Scientist: The target is a transcription activator effector binding protein from Bacteroidota: MIQQKGFKIIGISVETSNQGGEASSAIGALWGQFISENLLSKIPNQLDSDILCIYTNYESDYTGKYTCFLGVKVSSLEKIPEGLVGQEFEGGKFQPFLAQGEFPQAIVDTWQSIWDQDKSLNRSYTYDYEVYDDKSRQGEESEAAIFIAIN

The starting design is an 83-residue minibinder: RKKRYEKFIKLIRKAPDEQIERYFRENSGKLPAVVQILKIAFMFGGKEALAEALRRIDENDEALSEEQHQEIMRALREIFGLN

Here is the predicted structure of the unmutated complex.
């Protein structure tokens, strides 16, 4: 497990659930919006180019509703472009997982493993996040870190 | 007003999913950033998410650079075997 510092993020979000394929449709549309509006060029004060997909506002556990937030880390929330949202996330303890392989299957398999361990992981359900950086773009050798909030 | 992707949106809606999936699998190691984000949209939301993203890009033509548009066009031409 690791201790992560809090951070600020600007991006877009959607409320969804893992029920009946709703999440894949909603999250796919969110990524489509991210690129069609070229949000990387519009978000000010970016700390890096990593794209974070953050799961937060859990109604209960992974079986209920939650918010998916797609954005980049920023140094300030003072300038939020029209149509975008800014949010600050508190630091906390996280269990890291590494999704390796061909996407999206590597991501899907990693989440399935996390859900199989849900009770034993002692998840806090504050927020969880995926990090998409240059290693996420390596084809069969693609990597994305997934951080699960724990107590 | 430009409609760069209109033909490809129609082709995407008619094509079997496997044609698009194969391109992304076979070329996944060296996709430009804008194409990689479109791949992620497709992987989560299928052909509908990809087609809608392209339609939105046409509606917001100025949001992307000419270089980014050319990267997308190159990928689409390769998916459908066009020059």
């Amino acid at each position: 497990m690791i201790q992560q510092k809090g951070f600020k993020i600007i991006g877009i979000s959607v409320e969804t659930s893992n029920q009946g394929g709703e999440a894949s449709s909603a999250i796919g549309a969110l990524w489509g919006q991210f690129i069609s509006e070229n949000l990387l060029s519009k978000i000010p004060n970016q700390l890096d180019s990593d794209i974070l997909c953050i799961y937060t506002n859990y109604e209960s556990d992974y079986t209920g509703k939650y918010t998916c937030f797609l954005g980049v880390k920023v140094s300030s929330l003072e300038k939020i472009p029209e149509g975008l949202v800014g949010q600050e996330f508190e630091g906390g303890k996280f269990q890291p997982f590494l999704a390796q392989g061909e996407f999206p299957q590597a991501i899907v398999d990693t989440w399935q493993s996390i859900w199989d361990q849900d009770k034993s992981l002692n998840r806090s359900y504050t927020y969880d996040y995926e990090v998409y950086d240059d290693k996420s773009r390596q084809g069969e050798e693609s990597e994305a870190a997934i951080f699960i909030a724990i107590n | 007003r430009k409609k760069r992707y209109e033909k490809f949106i129609k082709l995407i809606r008619k094509a079997p999913d496997e044609q698009i999936e194969r391109y992304f699998r076979e070329n996944s190691g060296k996709l430009p950033a804008v194409v990689q984000i479109l791949k992620i949209a497709f992987m989560f939301g299928g052909k509908e998410a990809l087609a809608e993203a392209l339609r939105r890009i046409d509606e917001n033509d100025e949001a992307l650079s000419e270089e980014q548009h050319q990267e997308i066009m190159r990928a689409l031409r390769e998916i459908f075997g066009l020059n």

Where do they meet?

Colleague: The binder's third helix lies against target residues including I27, W31, I35, F103 and R137. Its fourth helix and the following loop reach the target's G32, S36, E37 and N38. All structures and outcomes here are computed, not measured, and may not reflect real binding. Each round compares one binder substitution with the reference, the best design so far.

Scientist: The backbone of binder A63 hydrogen-bonds to target N38. Should I expect A to Y at position 63 to boost binding?

Colleague: No, expect a steep decline. No reliable pose emerges, so crowding by the large ring is only a guess.

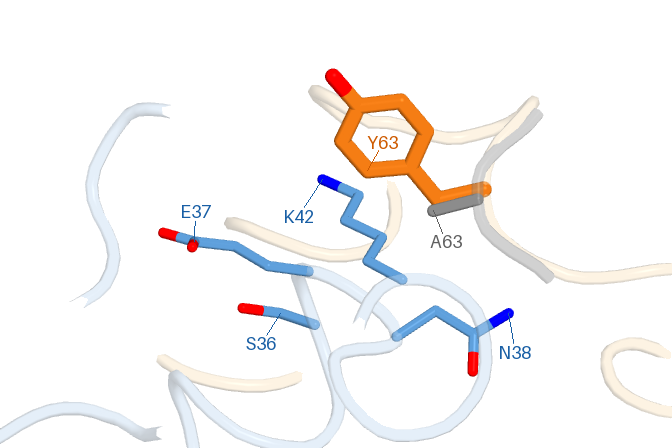
A to Y at position 63, with the old side chain gray, the new one orange, and target S36, E37, N38 and K42 blue. In every panel, a dashed line is a polar contact in that particular model; the text goes by what most predictions agree on, which may be fewer bonds.

Scientist: Binder I37 rests against target I35 and I51. Does I to F at position 37 undermine what the reference does well?

Colleague: Yes, predicted binding falls sharply. The binder's placement becomes uncertain; perhaps a rigid ring cannot fit where isoleucine does.

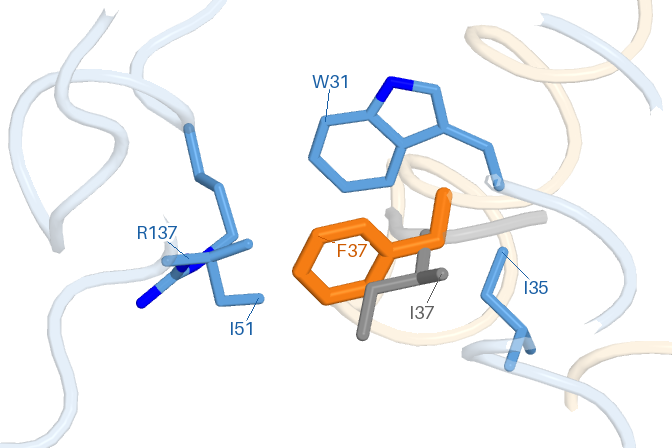
I to F at position 37, with target W31, I35, I51 and R137.

Scientist: Binder G45 grazes target S24 and G28. Would G to N at position 45 leave binding unaffected?

Colleague: No, a large drop is predicted. There is no dependable structure to inspect, but this spot may lack room for a side chain.

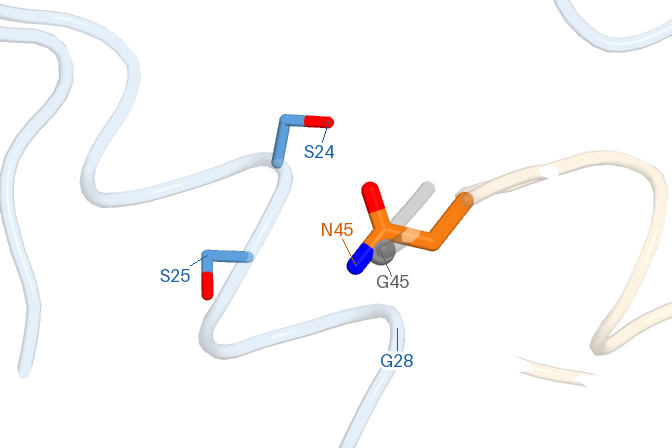
G to N at position 45, with target S24, S25 and G28.

Scientist: A33, in the binder's third helix, has no lasting target contact. Is the variant with A to L at position 33 going to bind worse?

Colleague: No, far better in the prediction, and it becomes the reference. Leucine reaches target L40, probably adding hydrophobic contact that alanine is too short to make.

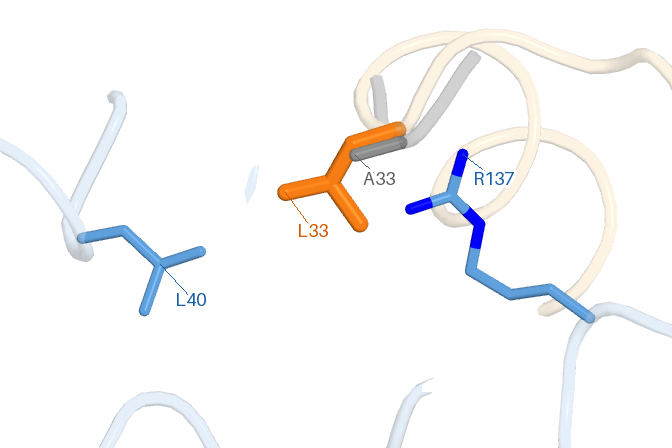
A to L at position 33, with target L40 and R137.

Scientist: Binder Q36 leans on target R137. Is complex formation favoured or disfavoured by Q to F at position 36?

Colleague: Favoured, as modelled, so this is carried forward too. The ring meets target F103, Y132, S136 and R137, plausibly filling a partly aromatic recess. Binder S28 also gains hydrogen bonds to target E102 and G139, and binder L33 reaches target R137.

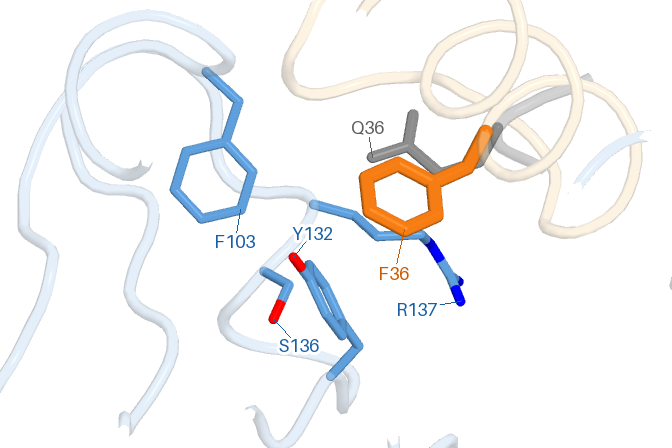
Q to F at position 36, with target F103, Y132, S136 and R137.

Scientist: Given those bonds from the binder's loop, should I expect a boost from S to T at position 28?

Colleague: No, expect little change; serine stays. Threonine only brushes target Q138 and G139, which suggests those bonds are dispensable.

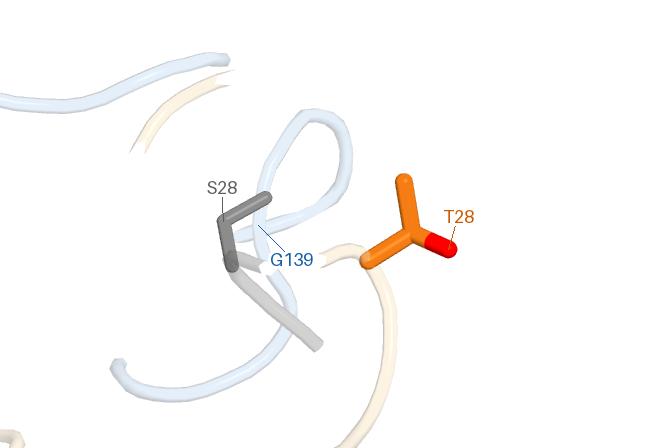
S to T at position 28 near target G139, with the old binder laid onto the new pose.

Scientist: Binder V34 touches target I35. Does V to L at position 34 undermine the reference?

Colleague: Yes, computed binding weakens. Leucine still touches target I35, as binder I57 now does, but the backbone bond between binder S28 and target G139 disappears. The longer side chain may shift the binder.

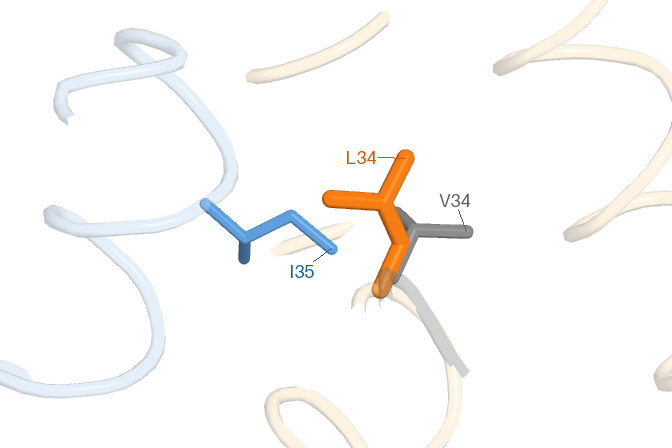
V to L at position 34, with target I35.

Scientist: Binder F36 sits among target F103, Y132, S136 and R137. Is it true that F to L at position 36 leaves binding unaffected?

Colleague: No, it is predicted to drop steeply. Leucine keeps target S136 and R137 but misses both aromatic residues, and binder S28 loses its bond to target E102. New contacts from binder K30 and I40 apparently cannot compensate.

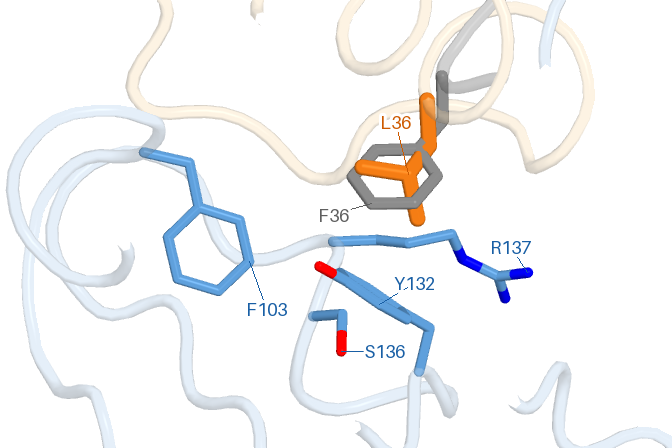
F to L at position 36, with target F103, Y132, S136 and R137.

Scientist: Binder M43 lies against target F103 and P104. Will M to F at position 43 make it bind worse?

Colleague: No, binding is expected to improve, and this becomes the reference. The ring covers target P104, Q105 and V108, while binder F44 gains contact with target P104 and V108 and a backbone hydrogen bond to target S24. That seems to outweigh contacts lost by binder S28, F36 and I37.

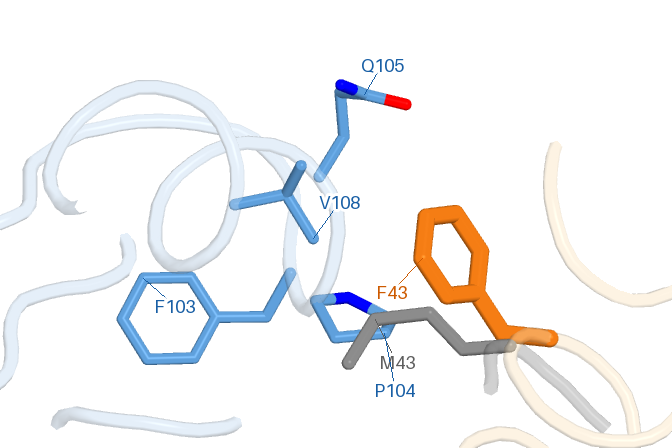
M to F at position 43, with target F103, P104, Q105 and V108.

Scientist: A49, in the binder's fourth helix, hardly reaches target G28. Does A to T at position 49 favour or disfavour the complex?

Colleague: Neither, by the prediction, so alanine stays. Threonine settles against target G28, apparently adding too little to matter.

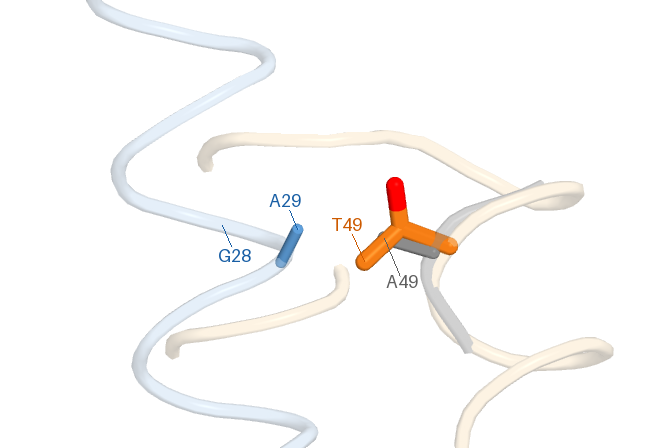
A to T at position 49, with target G28 and A29.

Scientist: Back to binder V34, against target I35. Should V to P at position 34 boost binding?

Colleague: No, expect about the same; valine stays. Proline keeps that contact, and binder S28 regains its backbone bond to target G139. Compactness may be why proline is tolerated where leucine is not.

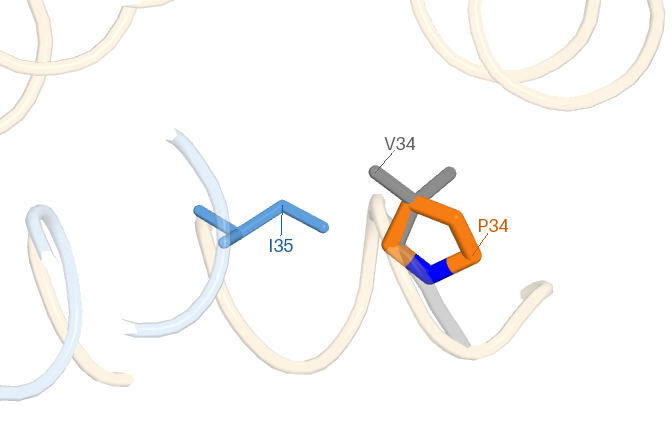
V to P at position 34, with target I35.

Scientist: Binder F44 contacts target S24, I27, P104 and V108. Does F to Y at position 44 undermine that?

Colleague: No, it keeps pace in the prediction, without replacing the reference. Tyrosine lacks the backbone bond to target S24 but covers the same residues, so the ring is probably what counts.

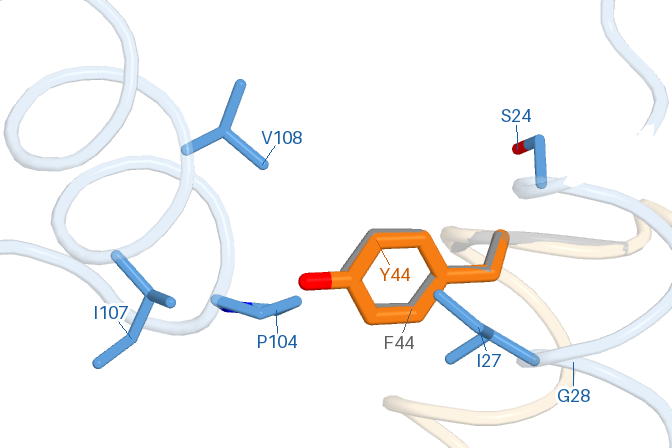
F to Y at position 44, with target S24, I27, P104 and V108.

Scientist: Binder A53 sits against target G32. Would A to Q at position 53 leave binding unaffected?

Colleague: No, modelled binding drops a long way. Glutamine still touches target G32, but binder I37, L38 and A41 lose contact with target F34, I35 and W31 respectively. Its bulk likely props the surfaces apart.

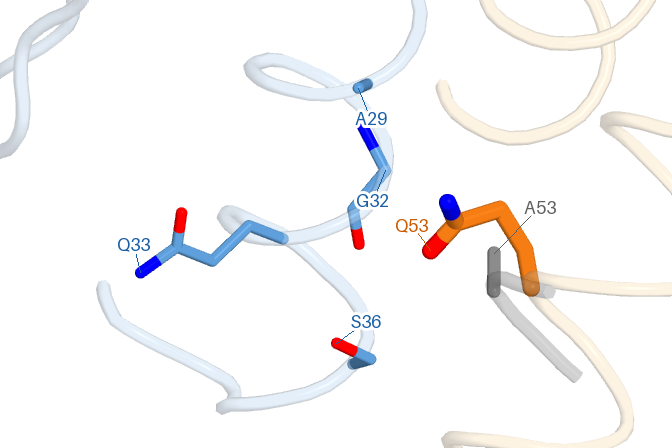
A to Q at position 53, with target A29, G32, Q33 and S36.

Scientist: Binder I40 touches target W31. Is the variant with I to F at position 40 going to bind worse?

Colleague: No, about equally, as computed, and isoleucine stays. The ring adds target F103, P104 and Y132, but binder F36 loses target F103 and binder F44 loses its packing against target S24. Gains and losses may cancel.

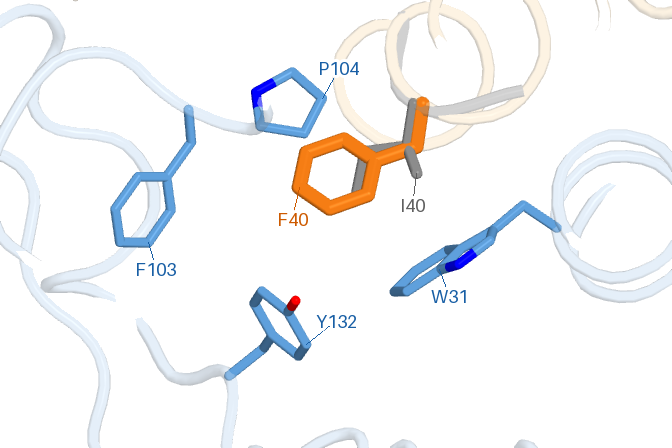
I to F at position 40, with target W31, F103, P104 and Y132.

Scientist: Binder A63 still bonds through its backbone to target N38. Is the complex favoured or disfavoured by A to N at position 63?

Colleague: Neither is predicted, so alanine stays. Asparagine keeps that bond, adds one to the backbone of target S36 and touches target E37. The new bond may merely replace one to water.

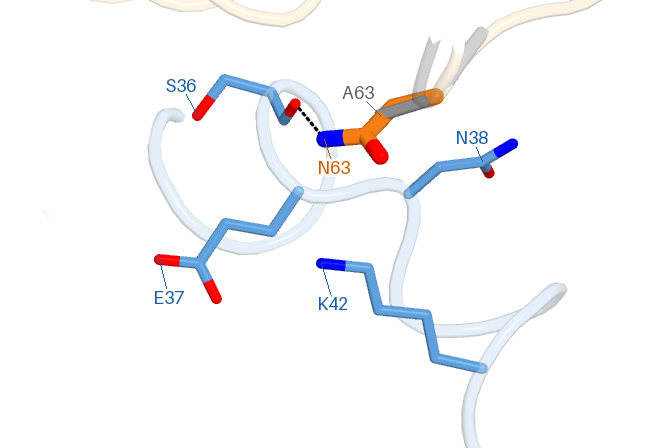
A to N at position 63, with target S36, E37, N38 and K42.

Scientist: Binder F36 now contacts target F103, S136 and R137. Should I expect F to E at position 36 to boost binding?

Colleague: No, expect essentially no change, and phenylalanine stays. Glutamate touches only target R137, so the contacts don't explain why it holds up when leucine does not. Attraction between opposite charges might, though no salt bridge appears.

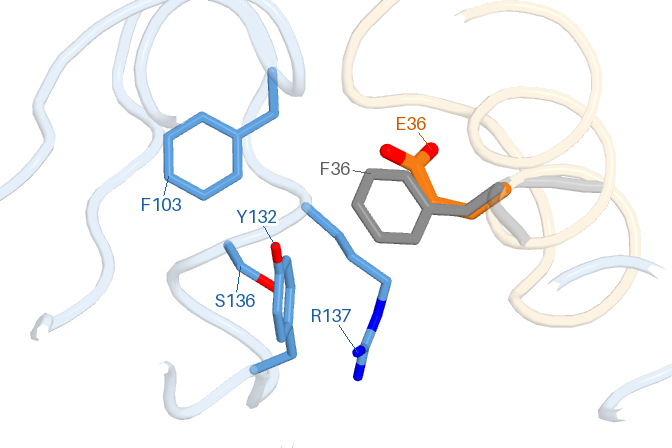
F to E at position 36, with target F103, Y132, S136 and R137.

Scientist: Which design comes out best?

Colleague: The one combining L33, F36 and F43, predicted to bind far better than the start: RKKRYEKFIKLIRKAPDEQIERYFRENSGKLPLVVFILKIAFFFGGKEALAEALRRIDENDEALSEEQHQEIMRALREIFGLN

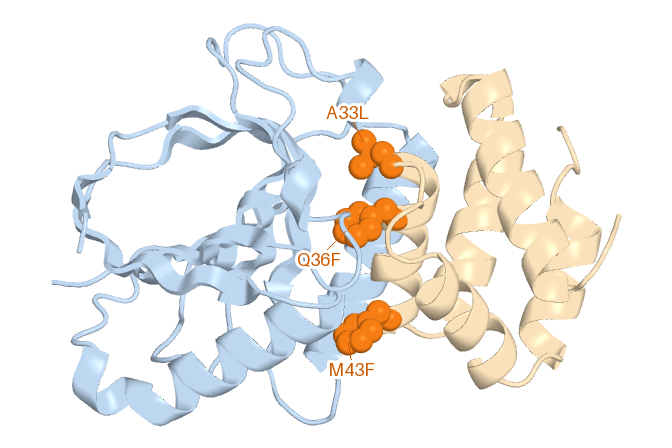
The final complex, with the target pale blue, the binder pale orange and side chains that differ from the start as orange spheres.

Scientist: So what does this target want from a binder?

Colleague: The predictions favour a largely hydrophobic helix across target W31 and I35. On the binder, they favour leucine's reach at 33, phenylalanine at 43 and an aromatic ring at 44, the latter two facing target P104 and V108. Position 36, beside target R137, does better with phenylalanine than with glutamine or leucine, though glutamate keeps pace once F43 is present.

They also favour keeping isoleucine at binder position 37, a compact residue at 34, and glycine at 45 and alanine at 53, opposite target G28 and G32. Avoid added bulk at those positions, and tyrosine at 63. Extra contacts alone are not enough: at 40, 49 and 63 they bring no clear predicted gain.